Editing a minibinder against the acetolactate synthase small subunit

The target is the acetolactate synthase small subunit from the Bacteroidota/Chlorobiota group.

Target sequence: MTDPEIPSAESSHILTIKVSNSFNALARIAGLFSGRGFNIDSISIGESERPETASCTITTHGDTRIVEQITRQLDKLVDIEEVSDLTNEPHVSRELALIKVAAPPETRSEIMQIANIFRSNIVDISPATLTIEITGNRNKVDACIGMLRPFGLKEVARTGMIAMPREYQGSV

Starting binder sequence: SEEEEYKELLSALYQVLKYALEKDMSKKAINKAVSIIQKLRQGDSISSTRKELRKFVKDNGIDISYFKDERVRLVLNDDDD

Computed backbone of the complex, before any changes:
């Protein structure tokens, strides 16, 4: 009789993928996740340091063993040059969000204080709204949205996470 | 006055949230700090909120000497004043 290994069987994962043919690569990647019943939490893709390739970052949550299988299947695709699982590796990650929030004169100054605390920028103003640009890791972006939600979120647009391996993580 | 106590407490809460963001604390810790602020705004008492804030600081090992504003440090100090 085997003991179950229960903790973190469902966990968050960060995959980075270098692709050489982005026209069809996104559809193939999405197909592998969909075929296994996995939802993609975010996907971001853009031109890499080499103009013929793209860097793709995928976040998902689910069974670690199945994510490992998806990773191996991705690595076999002809358009995929590299697949890395950064979940438990040192990495740097960022996301940009634009947040339009109700900001009548009565609450405007408090919303501006929140924006300042998060080191965000006001990028659009109207008599009734403020639009805030925030860049940071997912925790920071989520917290900013959470702080603004009681004022009335009109629109939120997020890029999704981009991530890359961290080369040095000293504690000095 | 209660109004002044509320403002000082809210200011201390914002400083602790700023600290948590700058130190890249866990999602759970950042969400907890946000939650304490939102509950105060929704009508939680100053006393209840102060206790919850001091527990948060203690549970997360936050060194109150980091905060240069003495009024903030007084709010965070685990005294029954």
């Amino acid at each position: 009789m085997t003991d179950p290994e229960i903790p973190s069987a469902e966990s968050s994962h960060i995959l980075t993928i270098k692709v050489s043919n982005s026209f069809n690569a996104l559809a193939r990647i999405a197909g592998l996740f969909s075929g296994r019943g996995f939802n993609i939490d975010s996907i971001s893709i853009g031109e890499s340091e080499r103009p013929e390739t793209a860097s793709c970052t995928i976040t998902t949550h689910g069974d670690t063993r199945i994510v490992e299988q998806i990773t191996r299947q991705l690595d076999k695709l002809v358009d995929i040059e590299e697949v890395s699982d950064l979940t438990n590796e040192p990495h740097v990650s960022r996301e940009l969000a634009l947040i339009k929030v109700a900001a009548p004169p009565e609450t405007r100054s408090e919303i501006m204080q929140i924006a300042n605390i998060f080191r965000s920028n006001i990028v659009d103003i109207s008599p009734a709204t403020l639009t805030i640009e925030i860049t940071g890791n997912r925790n920071k972006v989520d917290a900013c949205i959470g702080m603004l939600r009681p004022f009335g979120l009109k629109e939120v647009a997020r890029t999704g996470m981009i991530a890359m391996p961290r080369e040095y993580q000293g504690s000095v | 006055s209660e109004e002044e106590e509320y403002k000082e407490l809210l200011s201390a809460l914002y400083q602790v949230l700023k600290y948590a963001l700058e130190k890249d604390m866990s999602k759970k810790a950042i969400n907890k700090a946000v939650s304490i602020i939102q509950k105060l705004r929704q009508g939680d008492s100053i006393s209840s909120t102060r206790k919850e804030l001091r527990k948060f600081v203690k549970d997360n090992g936050i060194d109150i000497s980091y905060f240069k504003d003495e009024r903030v440090r007084l709010v965070l100090n685990d005294d029954d004043d």

All structures and binding effects described here come from computation, not from measurement.

1. The binder edit Y14A is predicted to be deleterious. In helix 1, Y14 hydrogen-bonds to target E110 and lies against target Q113, I117 and M147. Alanine leaves no reliable bound model, which suggests that the large side chain helps seat the helix. The starting design remains the template, the best design so far, on which the next step builds.

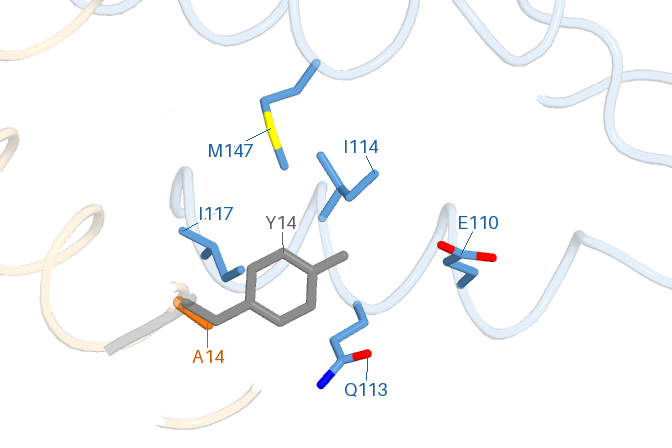
Binder Y14A beside target E110, Q113, I117 and M147, with the old side chain in gray, the new one in orange and target residues in blue. Dashes in these pictures mark polar contacts in a single prediction; only those that persist from model to model count as bonds in the text.

2. With L10K/I30L, predicted affinity is much higher. In helix 1, L10 has no lasting target contact, whereas K10 forms a salt bridge with target E110. In helix 2, I30 only grazes target N139 and A143, while L30 rests against N139. Binder V34 also gains contact with A143. The charge pair, the closer fit or both may be responsible, and both edits enter the template.

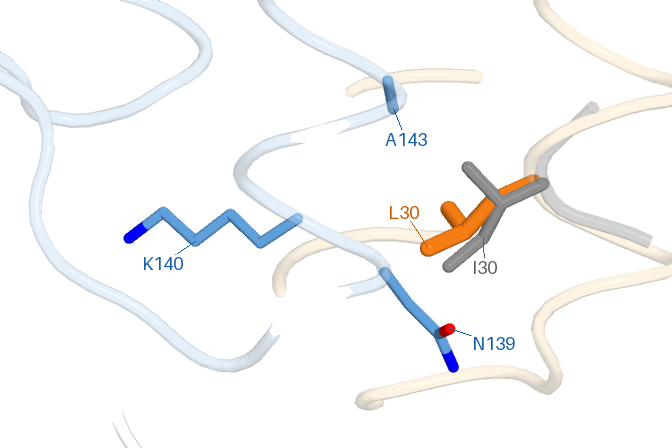
Binder I30L near target N139, K140 and A143.

3. Y14F is predicted to be neutral. Phenylalanine keeps the contacts with target Q113, I117 and M147 but lacks the hydroxyl that bonds to target E110. Read alongside step 1, this suggests that the ring matters more than the hydrogen bond. The template keeps Y14.

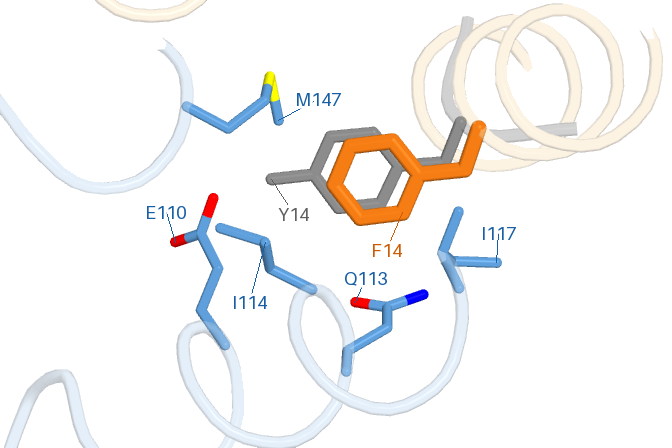
Binder Y14F with target E110, Q113, I117 and M147.

4. L21F scores far below the template. L21, in helix 1, nestles against target I117, F118 and K140, and with phenylalanine the binder cannot be placed with confidence. Both side chains are hydrophobic, so the likely problem is the size or rigid shape of the ring. Leucine stays.

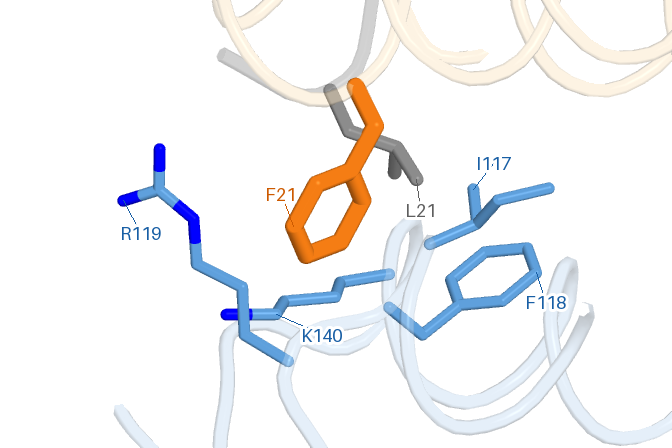
Binder L21F beside target I117, F118, R119 and K140.

5. E22L/R41K underperforms badly in silico and is dropped. Leucine at position 22 in helix 1 gives up a salt bridge to target R119 and hardly reaches that residue. In helix 2, K41 preserves the salt bridge to target E110 but loses arginine's hydrogen bond to the target M147 backbone and its contact with target F151. Arginine's broad, flat end can serve several partners at once, though either edit could account for the decline.

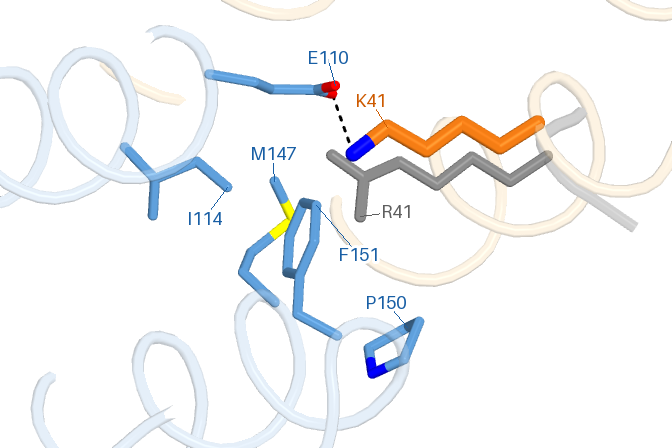
Binder R41K near target E110, M147, P150 and F151.

6. Predicted affinity is much lower for K10Q/L21W, so the template stands. No dependable bound arrangement emerges. Uncharged glutamine cannot replace the salt bridge from K10 to target E110, and tryptophan may be too bulky for the space L21 fills beside target I117, F118 and K140. Crowding would agree with step 4, but the two effects are not separated.

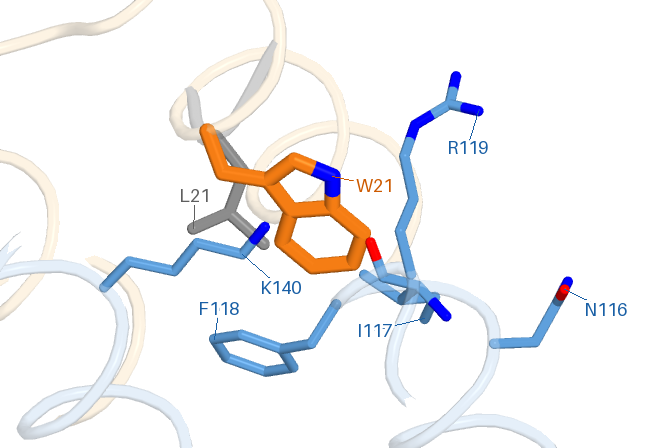
Binder L21W, laid onto the template's pose, with target I117, F118 and K140.

7. Y14F/K55Q comes out about level in the prediction. F14 again retains the ring contacts with target Q113, I117 and M147 while losing the hydrogen bond to target E110. Binder position 55, in helix 3, makes no persistent target contact as either residue. Neither edit is kept.

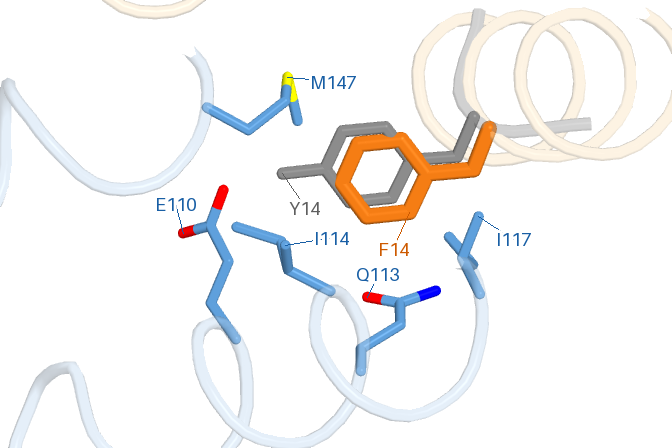
Binder Y14F alongside target E110, Q113, I117 and M147.

8. D24Y/I37N scores about the same as the template and is not adopted. Loop position 24 loses its hydrogen bond to target N137, while N37 in helix 2 touches target M147 as isoleucine does. Binder Y14, L30 and V34 gain contacts with target I114, A143 and G146, respectively, but binder Q38 loses its hold on target P150 and the G146 backbone. These gains and losses may cancel.

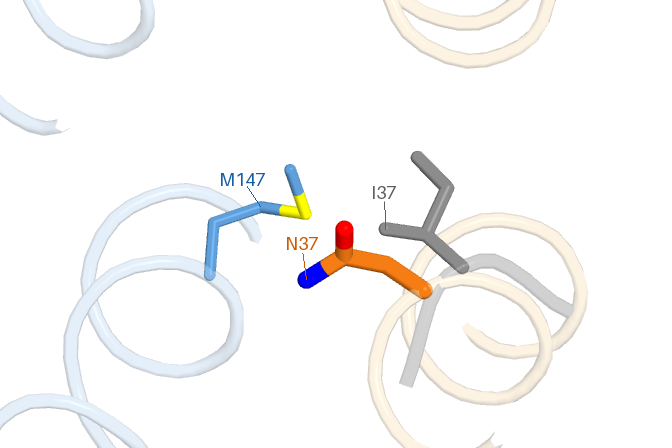
Binder I37N next to target M147.

9. L17K/K18F is predicted to be strongly deleterious. In helix 1 of the template, L17 sits against target F118 and M147, and K18 against target I117. The variant has no trustworthy bound model and is discarded. Placing a charge on that oily surface through K17 is a plausible cause, although F18 may contribute.

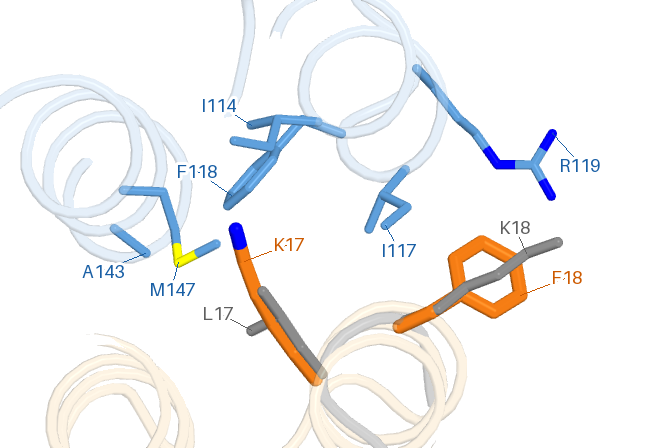
Binder L17K/K18F, laid onto the template's pose, with target I117, F118 and M147.

10. I37Y outperforms the template in silico. Isoleucine reaches only target M147, whereas tyrosine also meets target I114 and F151 and hydrogen-bonds to target E110. A ring tipped with a hydroxyl appears well suited to this hydrophobic patch with an acidic edge. Binder K10, L17 and V34 add close contacts with target E110, I117 and G146, respectively. Y37 joins the template.

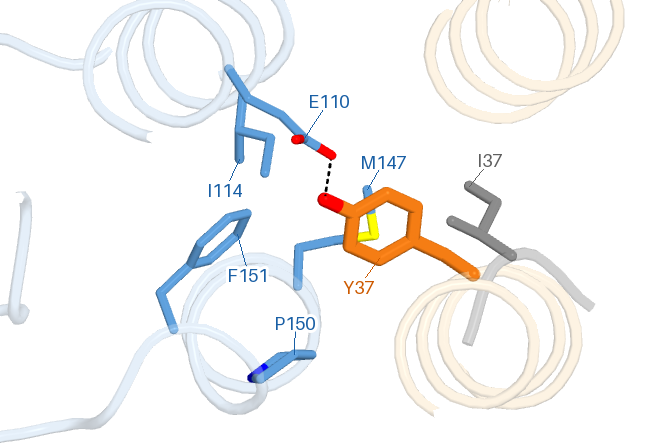
Binder I37Y among target E110, I114, M147 and F151.

11. Y14H/K18Y comes out far behind in the prediction and is set aside. The smaller, more polar H14 keeps contact with target I117 but loses target E110, Q113 and M147. Where K18 now only brushes I117, Y18 leans on it and hydrogen-bonds to target R119. Binder D24 loses its bond to target N137. The losses around position 14 may outweigh anything gained at 18.

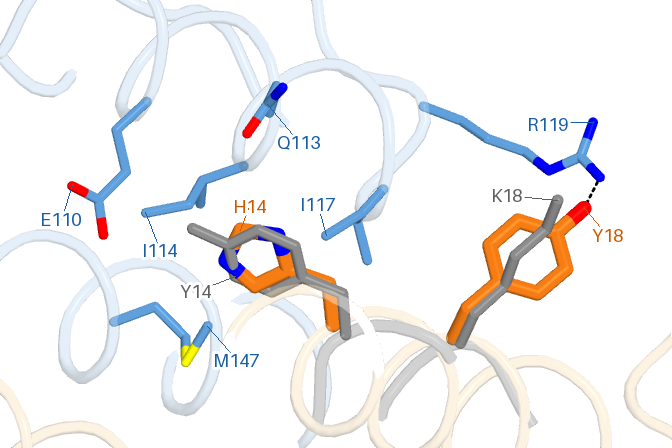
Binder Y14H/K18Y with target E110, Q113, I117, R119 and M147.

12. With Y14F/L74A, predicted affinity is higher, and both edits pass into the template. F14 gives up the bond to target E110 but adds target I114 to its three other partners. Binder position 74, in helix 4, has no stable target contact before or after. Y14F is neutral in step 3, so it may fit better now that Y37 is present, but an indirect effect of L74A cannot be excluded.

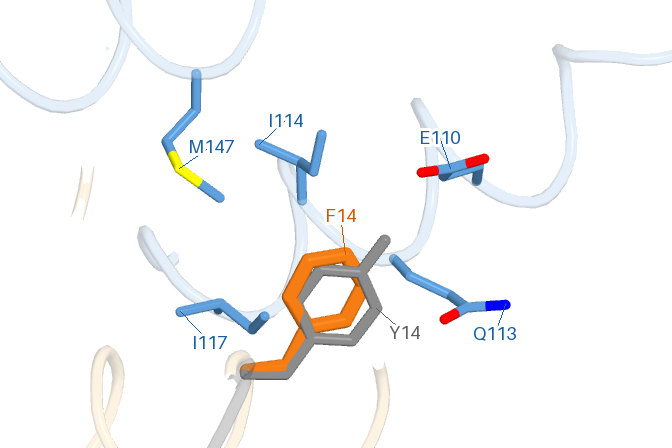
Binder Y14F beside target E110, Q113, I114, I117 and M147.

13. F14Y/Y37G scores below the template, which stays unchanged. Y14 regains the hydrogen bond to target E110 but no longer lies against target Q113. Glycine scarcely reaches target M147 and forfeits the links from Y37 to target E110, I114 and F151, though binder Q38 now presses on target G146. The missing ring is a likely cause, and glycine also tends to destabilize helices.

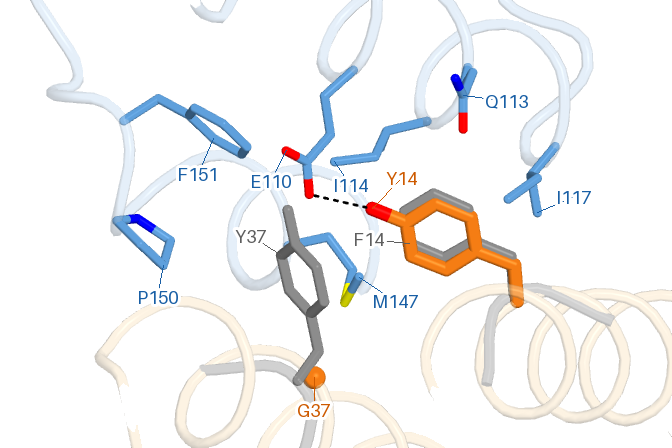
Binder F14Y/Y37G near target E110, Q113, I114, M147 and F151.

14. Y37T underperforms by a wide margin in silico. The short threonine retains only target M147, losing target E110, I114 and F151. Binder F14 also parts from I114 and M147, and binder R41 from target P150. Y37 therefore seems to support neighboring contacts as well as its own, and it stays.

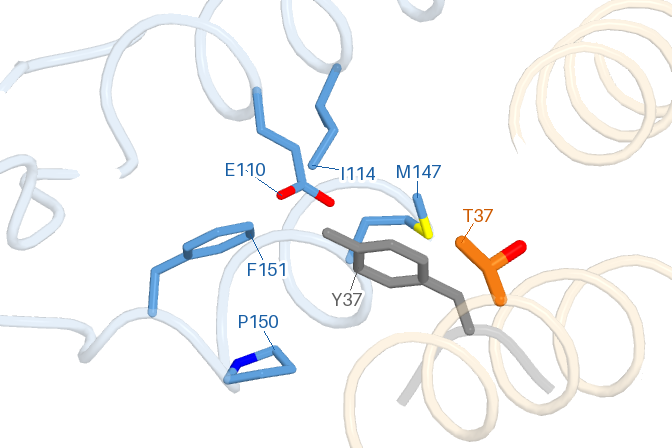
Binder Y37T with target E110, I114, M147, P150 and F151.

15. For K18I/K27L, predicted affinity is far lower, and neither edit is kept. I18 sits more fully against target I117 than lysine does, and L27 in helix 2 maintains the contact with target N139. Binder F14 loses target I114, but the contacts do not readily explain so large a drop.

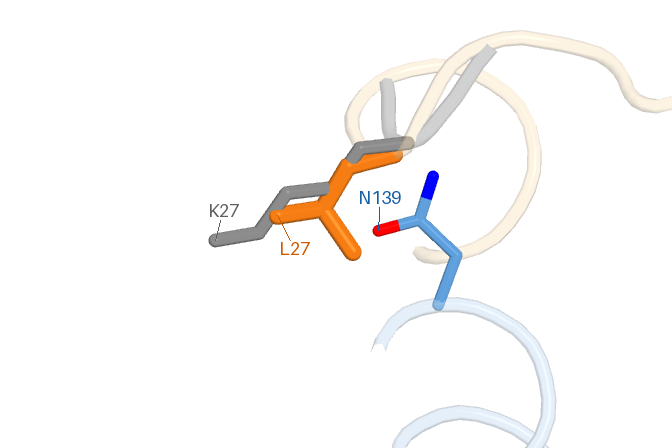
Binder K27L next to target N139.

The best design is the template from step 12, which carries L10K/Y14F/I30L/I37Y/L74A. It comes out far ahead of the start in the prediction, and its interface is modelled with confidence.

Final binder sequence: SEEEEYKELKSALFQVLKYALEKDMSKKALNKAVSIYQKLRQGDSISSTRKELRKFVKDNGIDISYFKDERVRAVLNDDDD

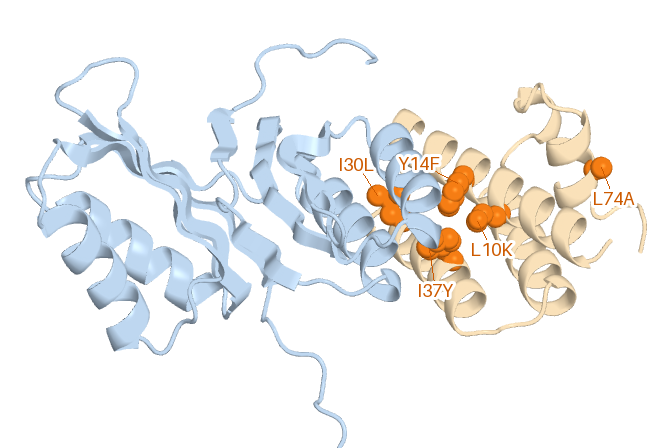
The whole final complex, with the target in pale blue, the binder in pale orange and side chains that differ from the start as orange spheres.

The predictions favor a binder whose two interface helices cover the hydrophobic surface formed by target I114, I117, F118, M147 and F151. On binder helix 1, that means phenylalanine or tyrosine at position 14 and leucines at 17 and 21. On helix 2, tyrosine at 37 has the clearest support from single edits, while L30, V34 and Q38 extend the contact across target N139, A143, G146 and P150. Target E110 is best met by polar partners: salt bridges from binder K10 and R41, and a hydrogen bond from binder Y37.

The predictions disfavor alanine at binder position 14, aromatic bulk at 21 and a small residue in place of Y37. Less certainly, because the evidence comes from paired edits, they also argue against histidine at 14, a charge at 17, and replacing binder K10, K18, E22, K27 or R41.